# Point mutations at the strand-and-loop face of a GTP cyclohydrolase 1 feedback regulatory protein

The most distinctive residue of this site is a phenylalanine on a β-strand of the target, an exposed aromatic ring with a loop glutamate close by. A binder here must cover a greasy ring and satisfy an acid almost in the same place. The target is the GTP cyclohydrolase 1 feedback regulatory protein from Metazoa, a small protein that regulates the enzyme it is named after.

Target sequence: MPYILISTQIRLETGPTMVGDEYSDPSIMNYLGARKITVLGNNFSEYHVDEPPRLVLDKLDKIGYRVVSMTGVGQTLVWCLHKESSNTL

The binder is an 89-residue helical minibinder.

Starting design: SSLRYLMLRHMFSFYLRGFDPNDPEAFLDNFPDLGEEELEELEEEAEEALDELEELAEDGDEDVRNFASVVRDFKDFLKRARRIVRRRS

Here is the predicted structure of the unmutated complex.
């Protein structure tokens, strides 16, 4: 998956930061120190990092992700990040 | 699942994590900065998201359809929450 989403509330400097979804690469989630969240009666999974979004963004930047858009709903901010394919030929 | 659907999930994730349709007081205690105007704006955003989710659900994705139902319930809940905030003011 070349895209990853992260989100947080705009007034939280300590987190938590929600990362990814059920299609996310488990190795990236482990790299972020993310824990999988399962909510009873809910049909989706998300990962949770007890860090502010800036630290999560810095970690993703180090492995080649770039922010391509940012949007907000109420007090929630969402970043969309993209990593280019590693085609070297 | 489409990137737009996953983005809409992230937009509402923090609001939905502890959402109990029978306990709007608990919701408002978790989000004390949401006044009447903020709740109205959030309700409008939920309505727009619901319209988009219903269009995306035409592709037959059950997860999208189930999430649309959650957002519909949340939208109706915000009307009740707004009445409570109005009485508190």
């Amino acid at each position: 998956m070349p895209y990853i989403l992260i989100s947080t509330q705009i007034r939280l400097e300590t987190g938590p930061t929600m990362v990814g979804d059920e299609y996310s690469d488990p190795s990236i989630m482990n790299y972020l120190g993310a824990r999988k969240i399962t909510v009873l009666g809910n049909n989706f999974s998300e990962y949770h990092v007890d860090e502010p979004p800036r630290l999560v963004l810095d970690k993703l930047d180090k492995i080649g992700y770039r922010v391509v858009s940012m949007t907000g709903v109420g007090q929630t901010l969402v970043w969309c990040l993209h990593k280019e394919s590693s085609n070297t030929l | 699942s489409s990137l737009r659907y996953l983005m809409l999930r992230h937009m509402f994730s923090f609001y939905l994590r502890g959402f109990d349709p029978n306990d709007p007081e608990a919701f408002l205690d978790n989000f004390p900065d949401l006044g009447e105007e903020e709740l109205e704006e959030l309700e409008e955003e939920a309505e727009e998201a619901l319209d988009e989710l219903e269009e995306l659900a035409e592709d037959g994705d059950e997860d999208v359809r189930n999430f649309a139902s959650v957002v519909r319930d949340f939208k109706d809940f915000l009307k009740r929450a707004r009445r409570i905030v109005r009485r508190r003011s």

The phenylalanine is target Phe44 and the glutamate is target Glu22. Around them the site offers hydrophobic strand residues (Leu5, Ile6, Met18, Val73, Val78), polar ones (Ser7, Gln9, Glu46, His48) and loops carrying Arg11, Leu40 and Gln75. In the starting design, helix 1 of the binder supplies most of the interface. Its Arg9 forms a salt bridge with target Glu22 and lies against target Phe44, while binder His10 sits among target Leu5, Ile6, Ser7 and Met18. Helix 4 and the loop after helix 1 contribute at the edges.

All structures and all outcomes described here are computed; none has been measured. Each mutant is compared with the template, the best design so far.

## Leu34Phe

The Leu34Phe mutation, in a binder loop, improves the modelled interface, and Phe34 is carried into the template. Leu34 rests against target Gln75, and Phe34 keeps that contact. Elsewhere, the backbone of binder Met11 gains a hydrogen bond to target Thr76, and the side chain of binder Tyr15 gains one to the backbone of target Val73. The larger, flat ring probably covers Gln75 more fully.

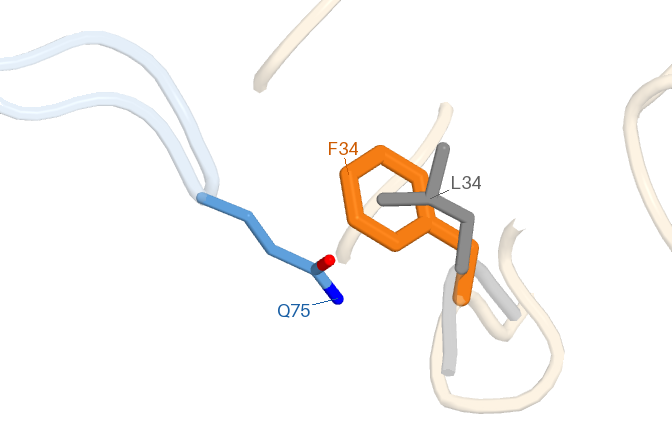
Close-up of Leu34Phe, with the old side chain in gray, the new one in orange and target Gln75 in blue. Only one of the repeated predictions is pictured each time, with dashes for its possible hydrogen bonds; the discussion ignores those that don't recur across predictions.

## Arg9Lys

With the Arg9Lys mutation in helix 1, computed binding goes down, and the template keeps Arg9. The arginine pairs with target Glu22 and lies along target Phe44; Lys9 only grazes both. The Met11 backbone hydrogen bond to target Thr76 also disappears. Both side chains are positively charged, so charge alone seems not to be enough; the broader, flatter end of arginine may suit an acid beside an aromatic ring better.

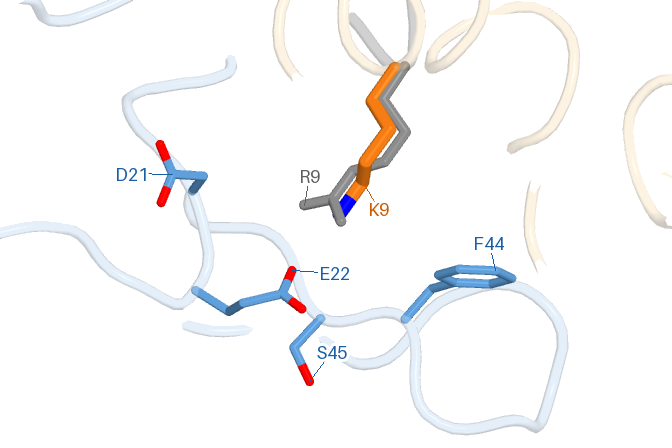
Close-up of Arg9Lys, with target Asp21, Glu22, Phe44 and Ser45.

## Phe12Ala

Phe12Ala, also in helix 1, severely impairs predicted binding, so Phe12 stays. Its ring covers target Val73, whereas Ala12 has no lasting contact with the target. Binder His10 loses target Val19 and Val78, and Tyr15 loses its hydrogen bond to the backbone of Val73. New contacts from binder Asp63 to target Tyr23 and from Asn66 to target Phe44 do not compensate. The likely cause is the loss of hydrophobic bulk over Val73.

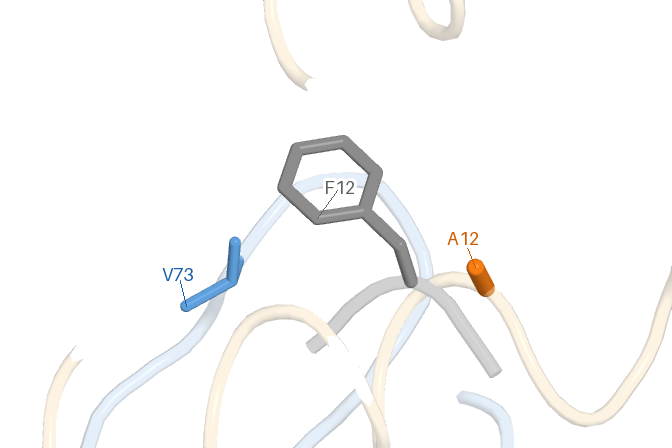
Close-up of Phe12Ala, with target Val73.

## Tyr15Phe

The Tyr15Phe mutant underperforms the template in silico and is not kept. This mutation removes a single hydroxyl group. Tyr15 hydrogen-bonds to the backbone of target Val73 and Gln75 and rests against Val73; Phe15 makes only light contact with target Gln75 and Thr76. The ring survives but the hydrogen bonds do not, which suggests that the hydroxyl matters here.

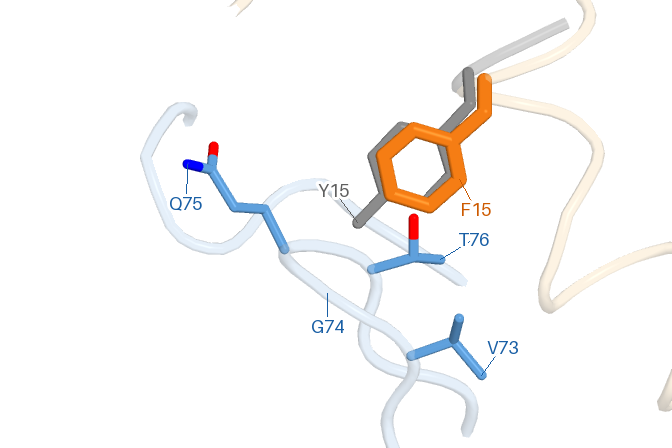
Close-up of Tyr15Phe, with target Val73, Gly74, Gln75 and Thr76.

## Met11Phe

Met11Phe weakens the modelled interaction, and Met11 remains in the template. In helix 1, methionine lies over target Thr71 and Val73, with its backbone hydrogen-bonded to target Thr76. Phe11 keeps Val73 and the backbone bond but loses Thr71, and neighbouring Phe12 loses its own contact with Val73. A plausible reading is that the rigid ring crowds a place that flexible methionine fits.

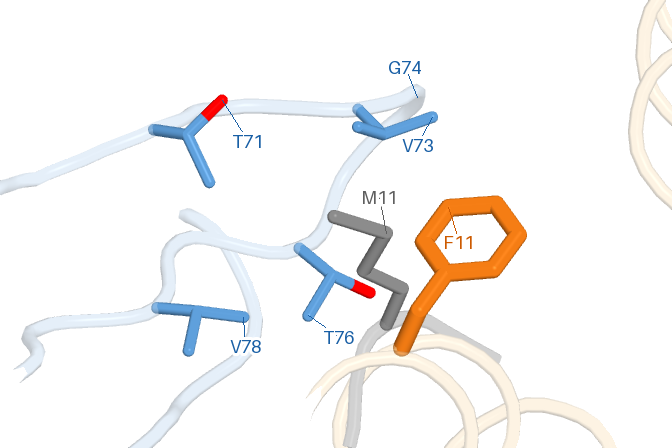
Close-up of Met11Phe, with target Thr71, Val73, Gly74, Thr76 and Val78.

## Val70Tyr

On helix 4, the Val70Tyr mutation gives a mutant that outperforms the template in silico, and Tyr70 is carried forward. Val70 has no lasting contact with the target. Tyr70 lies against target Leu40 and Phe44 and hydrogen-bonds to target Asn43, while binder Phe67 gains contact with Leu40. The Met11 backbone bond to Thr76 is lost. The longer side chain, both aromatic and polar, probably helps by reaching a surface that valine cannot.

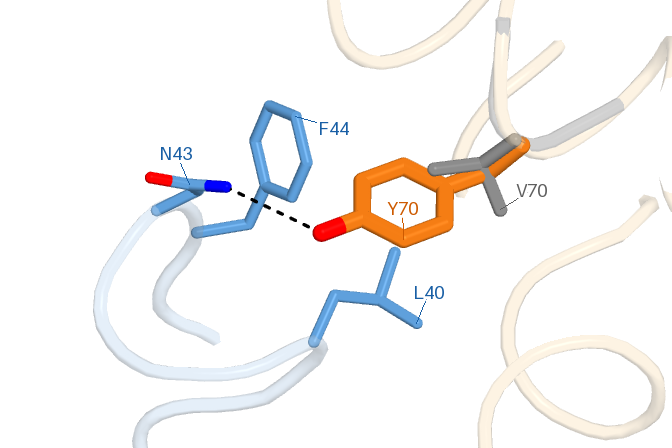
Close-up of Val70Tyr, with target Leu40, Asn43 and Phe44.

## Phe67His

The modelled interface deteriorates with Phe67His, one helical turn before Tyr70, and Phe67 is retained. The phenylalanine covers target Leu40 and Phe44; His67 only brushes Phe44. Tyr70 shifts from Leu40 towards target Gly41 and Asn42, and Arg9 loses its hydrogen bond to the backbone of target Ser45. Histidine is more polar than phenylalanine, which may explain the poorer match to this hydrophobic patch.

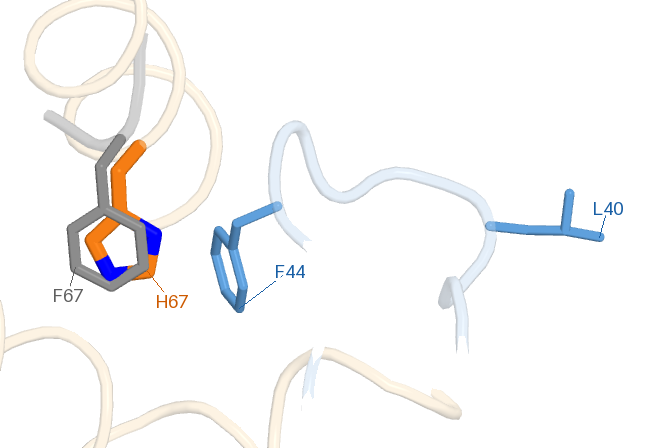
Close-up of Phe67His, with target Leu40 and Phe44.

## Tyr70Thr

Tyr70Thr leaves predicted binding essentially unchanged, and the template keeps Tyr70. This is surprising on contacts alone: Thr70 loses target Leu40, Phe44 and the hydrogen bond to Asn43, and binder Leu16 and Phe67 both lose Leu40. Binder Asp63 also moves away from target Glu22, easing a repulsion between like charges, but whether that offsets the losses is unclear. The benefit of Tyr70 therefore cannot be read simply from the contacts it makes.

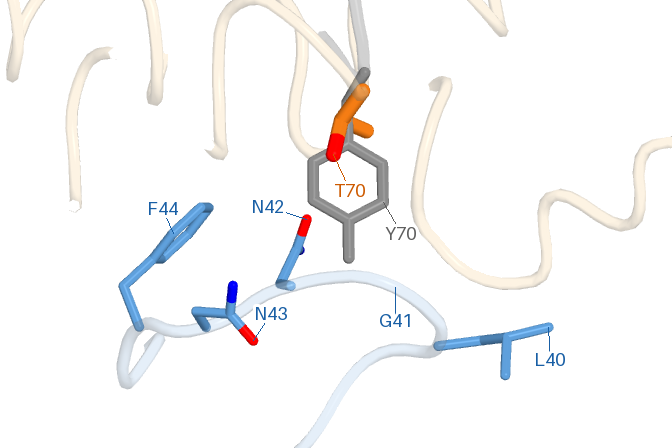
Close-up of Tyr70Thr, with target Leu40, Gly41, Asn42, Asn43 and Phe44.

## His10Glu

His10Glu is predicted to impair binding badly, so His10 stays. In helix 1, the histidine touches target Leu5, Ile6, Ser7, Met18, Val19 and Val78, and hydrogen-bonds to Ser7 and to the backbone of Gly20. Glu10 keeps only Ser7 and Val78 and lies near target Glu46, an acid like itself. Placing a negative charge among hydrophobic residues and close to another acid is a likely reason for the large drop.

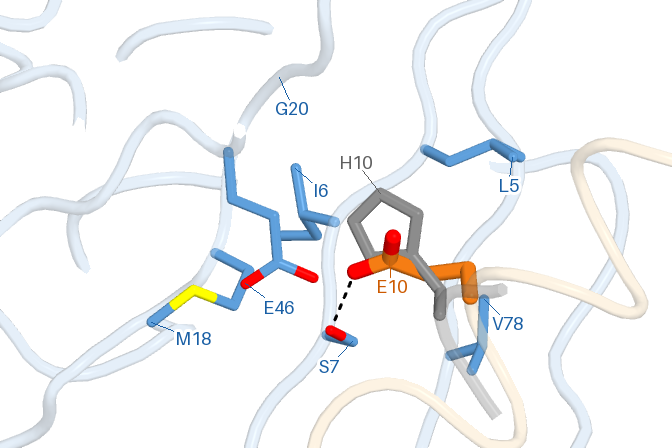
Close-up of His10Glu, with target Leu5, Ile6, Ser7, Met18, Gly20, Glu46 and Val78.

## Leu42Ser

In helix 3, Leu42Ser sharply lowers computed binding, and Leu42 is kept. Yet leucine touches target Val73 and Gly74 only lightly, and Ser42 simply lets them go. The one other recorded loss is a hydrogen bond from the backbone of binder Asn30 to target Arg11. These contacts do not account for so large an effect.

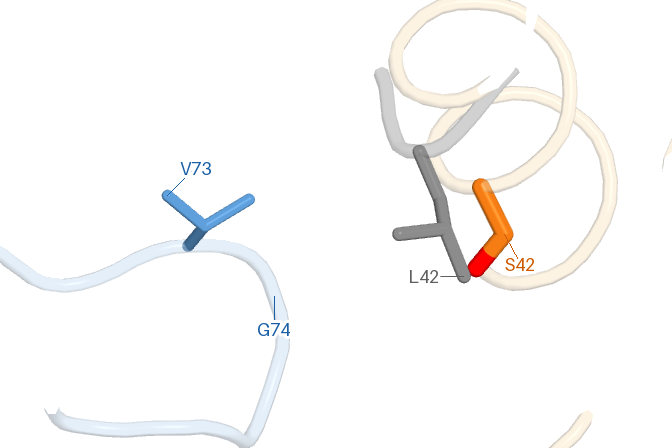
Close-up of Leu42Ser, with target Val73 and Gly74.

## Arg9Lys on the current template

Arg9Lys, now tested beside Tyr70, again weakens the modelled interaction, and Arg9 stays. This time Lys9 reproduces all the arginine's contacts: the salt bridge with target Glu22, the contact with Phe44 and the hydrogen bond to the backbone of Ser45. Binder Phe67 loses target Leu40 and the Asn30 backbone loses Arg11, while binder Ser1 and Tyr15 gain contacts with target Tyr23 and Thr76. The contacts at position 9 leave the result unexplained.

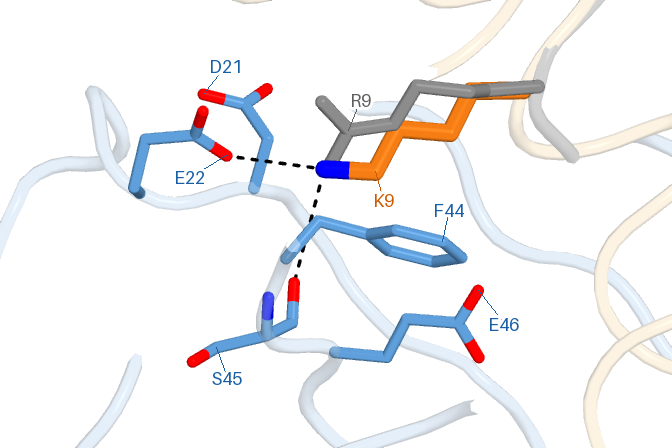
Close-up of Arg9Lys on the current template, with target Asp21, Glu22, Phe44, Ser45 and Glu46.

## Leu3Phe

Leu3Phe, near the start of helix 1, makes no clear difference to computed binding, and the template keeps Leu3. Leucine lies against target Met1, Tyr3 and Leu5. Phe3 keeps Tyr3 and Leu5 and exchanges Met1 for target Cys80. Both side chains are hydrophobic, and the edge of the site seems to accept either.

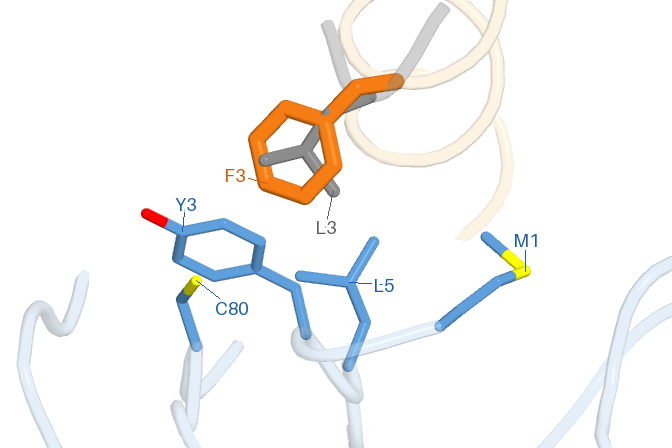
Close-up of Leu3Phe, with target Met1, Tyr3, Leu5 and Cys80.

## Arg17Ile

For Arg17Ile, in helix 1, predicted binding is worse, and Arg17 remains. The arginine forms a salt bridge with target Glu46. Ile17 gives this up for hydrophobic contact with target Met18 and Val39, while binder Tyr70 loses Phe44 and the Asn30 backbone loses Arg11. Leaving Glu46 without its positive partner probably costs more than the new contacts return.

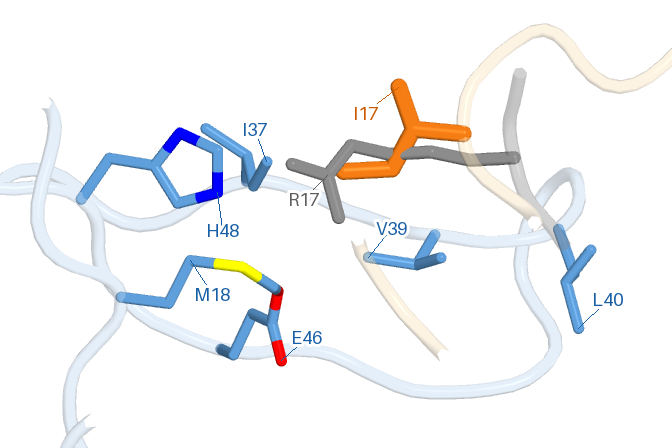
Close-up of Arg17Ile, with target Met18, Ile37, Val39, Leu40, Glu46 and His48.

## His10Ser

The His10Ser mutant falls behind the template in silico, and His10 is retained. Of the histidine's many contacts, Ser10 keeps only target Val78; both hydrogen bonds are gone. Binder Ser13 gains target Phe44 and Arg17 gains a hydrogen bond to target His48, but Tyr70 loses Phe44. Serine is probably too small to fill the space between Leu5, Ile6 and Met18 of the target.

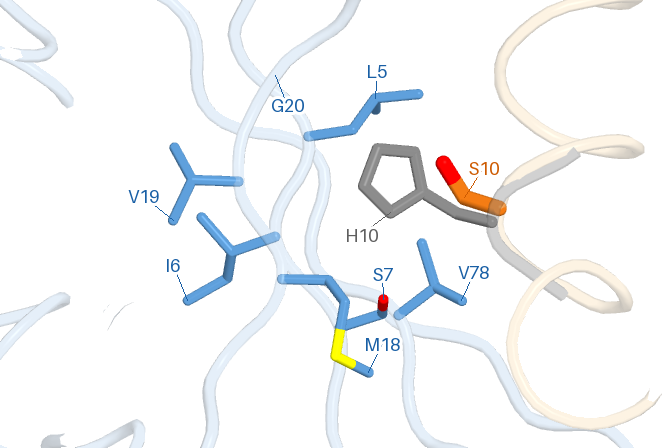
Close-up of His10Ser, with target Leu5, Ile6, Ser7, Met18, Val19, Gly20 and Val78.

## Phe31Tyr

Phe31Tyr, in the loop after helix 1, strengthens the modelled interaction, and Tyr31 joins the template. Phe31 only skims target Arg11 and Gln75. Tyr31 hydrogen-bonds to target Gln9 and Arg11 and lies against both, as well as Gln75. Binder Phe14 gains target Leu12, although the Asn30 backbone bond to Arg11 is lost. The added hydroxyl plausibly suits this polar corner, where a plain ring finds no partner.

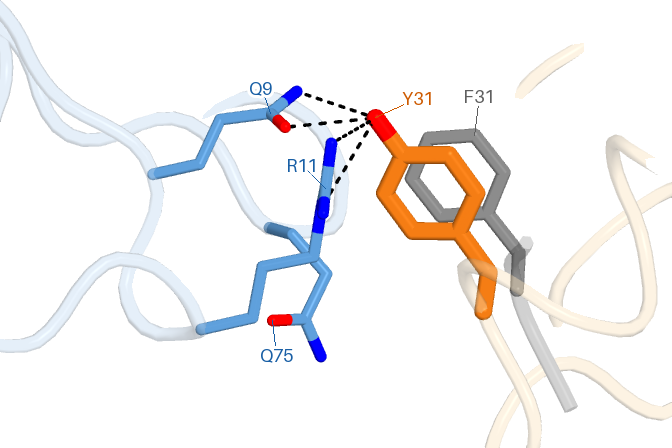
Close-up of Phe31Tyr, with target Gln9, Arg11 and Gln75.

## Phe14Leu

Phe14Leu causes a large loss of predicted binding, and Phe14 stays. In helix 1, the phenylalanine spans target Ser7, Thr8, Gln9, Leu12, Pro16, Met18 and His48. Leu14 reaches only Thr8 and Gln9, and Tyr31 loses its hydrogen bond to Arg11. Leucine is hydrophobic too, so the size of the aromatic ring appears to be what counts.

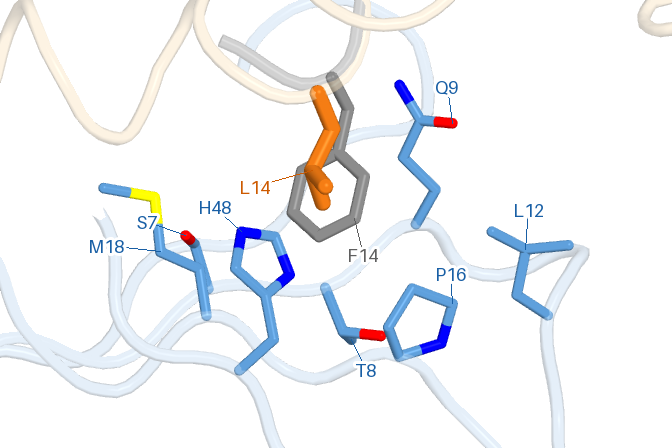
Close-up of Phe14Leu, with target Ser7, Thr8, Gln9, Leu12, Pro16, Met18 and His48.

## His10Phe

His10Phe matches the template in computed binding and is not carried forward. Phe10 keeps the histidine's neighbours, target Leu5, Ile6, Ser7, Met18 and Val78, and adds Val19, Gly20 and Asp21. The side-chain hydrogen bond to Ser7 gives way to one from the binder's backbone. Meanwhile Tyr31 loses its contacts with Arg11, which forms a salt bridge with binder Asp33 instead. Greater hydrophobic cover may be balanced by the lost polar contacts.

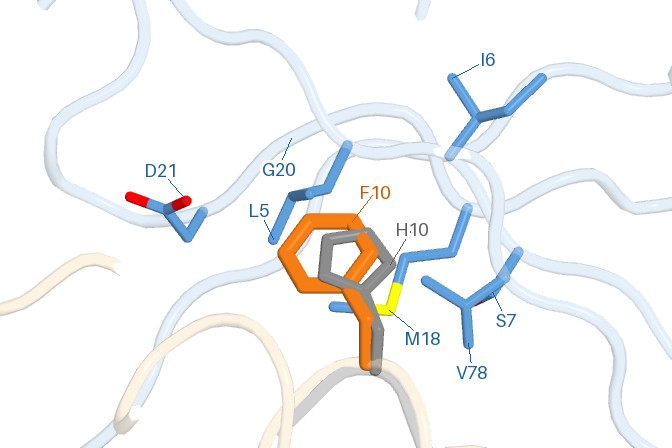
Close-up of His10Phe, with target Leu5, Ile6, Ser7, Met18, Gly20, Asp21 and Val78.

## Met11Glu

Met11Glu is also level with the template in silico, and Met11 is kept. Methionine rests against target Val73. Glu11 keeps that contact, adds Val78 and hydrogen-bonds to target Thr71, while binder Phe14 loses Pro16 and His48. The new polar contact may offset those losses, as position 11 lies beside both a hydrophobic and a polar target residue.

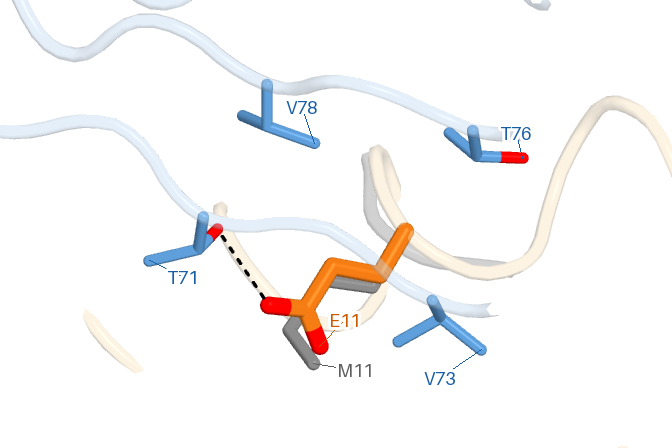
Close-up of Met11Glu, with target Thr71, Val73, Thr76 and Val78.

## The best design

The best design is the template carrying Leu34Phe, Val70Tyr and Phe31Tyr. It far outperforms the starting design in silico, and its interface is predicted with confidence.

Final design: SSLRYLMLRHMFSFYLRGFDPNDPEAFLDNYPDFGEEELEELEEEAEEALDELEELAEDGDEDVRNFASYVRDFKDFLKRARRIVRRRS

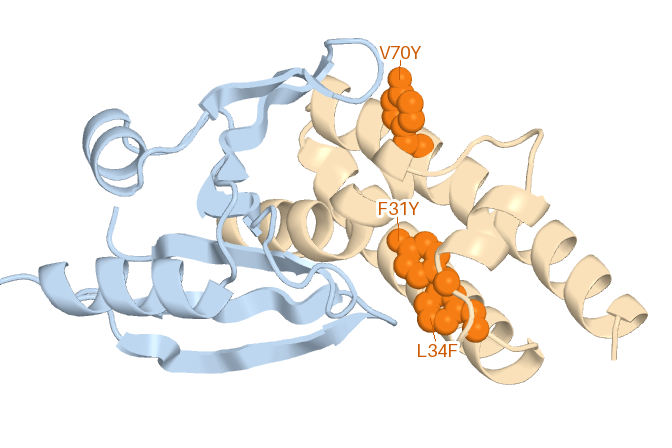
The whole final complex, with the target in pale blue, the binder in pale orange and the side chains that differ from the start as orange spheres.

## What this target wants from a binder

The predictions favor a helix that presents large side chains to the strands and places charge only where the target answers it. Phe12 over target Val73 and Phe14 across Ser7 to His48 carry much of the interface; cutting either down costs a great deal. Position 10 needs bulk: histidine and phenylalanine do equally well, serine is too small, and glutamate, near target Glu46, is worst. Position 11 accepts methionine or glutamate but not phenylalanine, and position 3 accepts leucine or phenylalanine.

Positive charge belongs opposite the target's acids. Arg17 answers Glu46, and Arg9 answers Glu22 beside Phe44. Lysine is worse than arginine at position 9 in both tests, even when its contacts look the same.

Around Val73, Gln75 and Arg11, the predictions favor aromatic rings, with a hydroxyl where the target offers polar partners: Tyr15, Tyr31 and, without a hydroxyl, Phe34. On helix 4, Phe67 suits Leu40 and Phe44 better than histidine does. Tyr70 improves on valine, but threonine performs as well as tyrosine, so the need for an aromatic ring there remains doubtful. Leu42 should be kept, although its contacts do not show why.

The main things to avoid are small side chains at positions 10 and 12, an acid at position 10, and the loss of the Tyr15 hydroxyl or the Arg17 charge.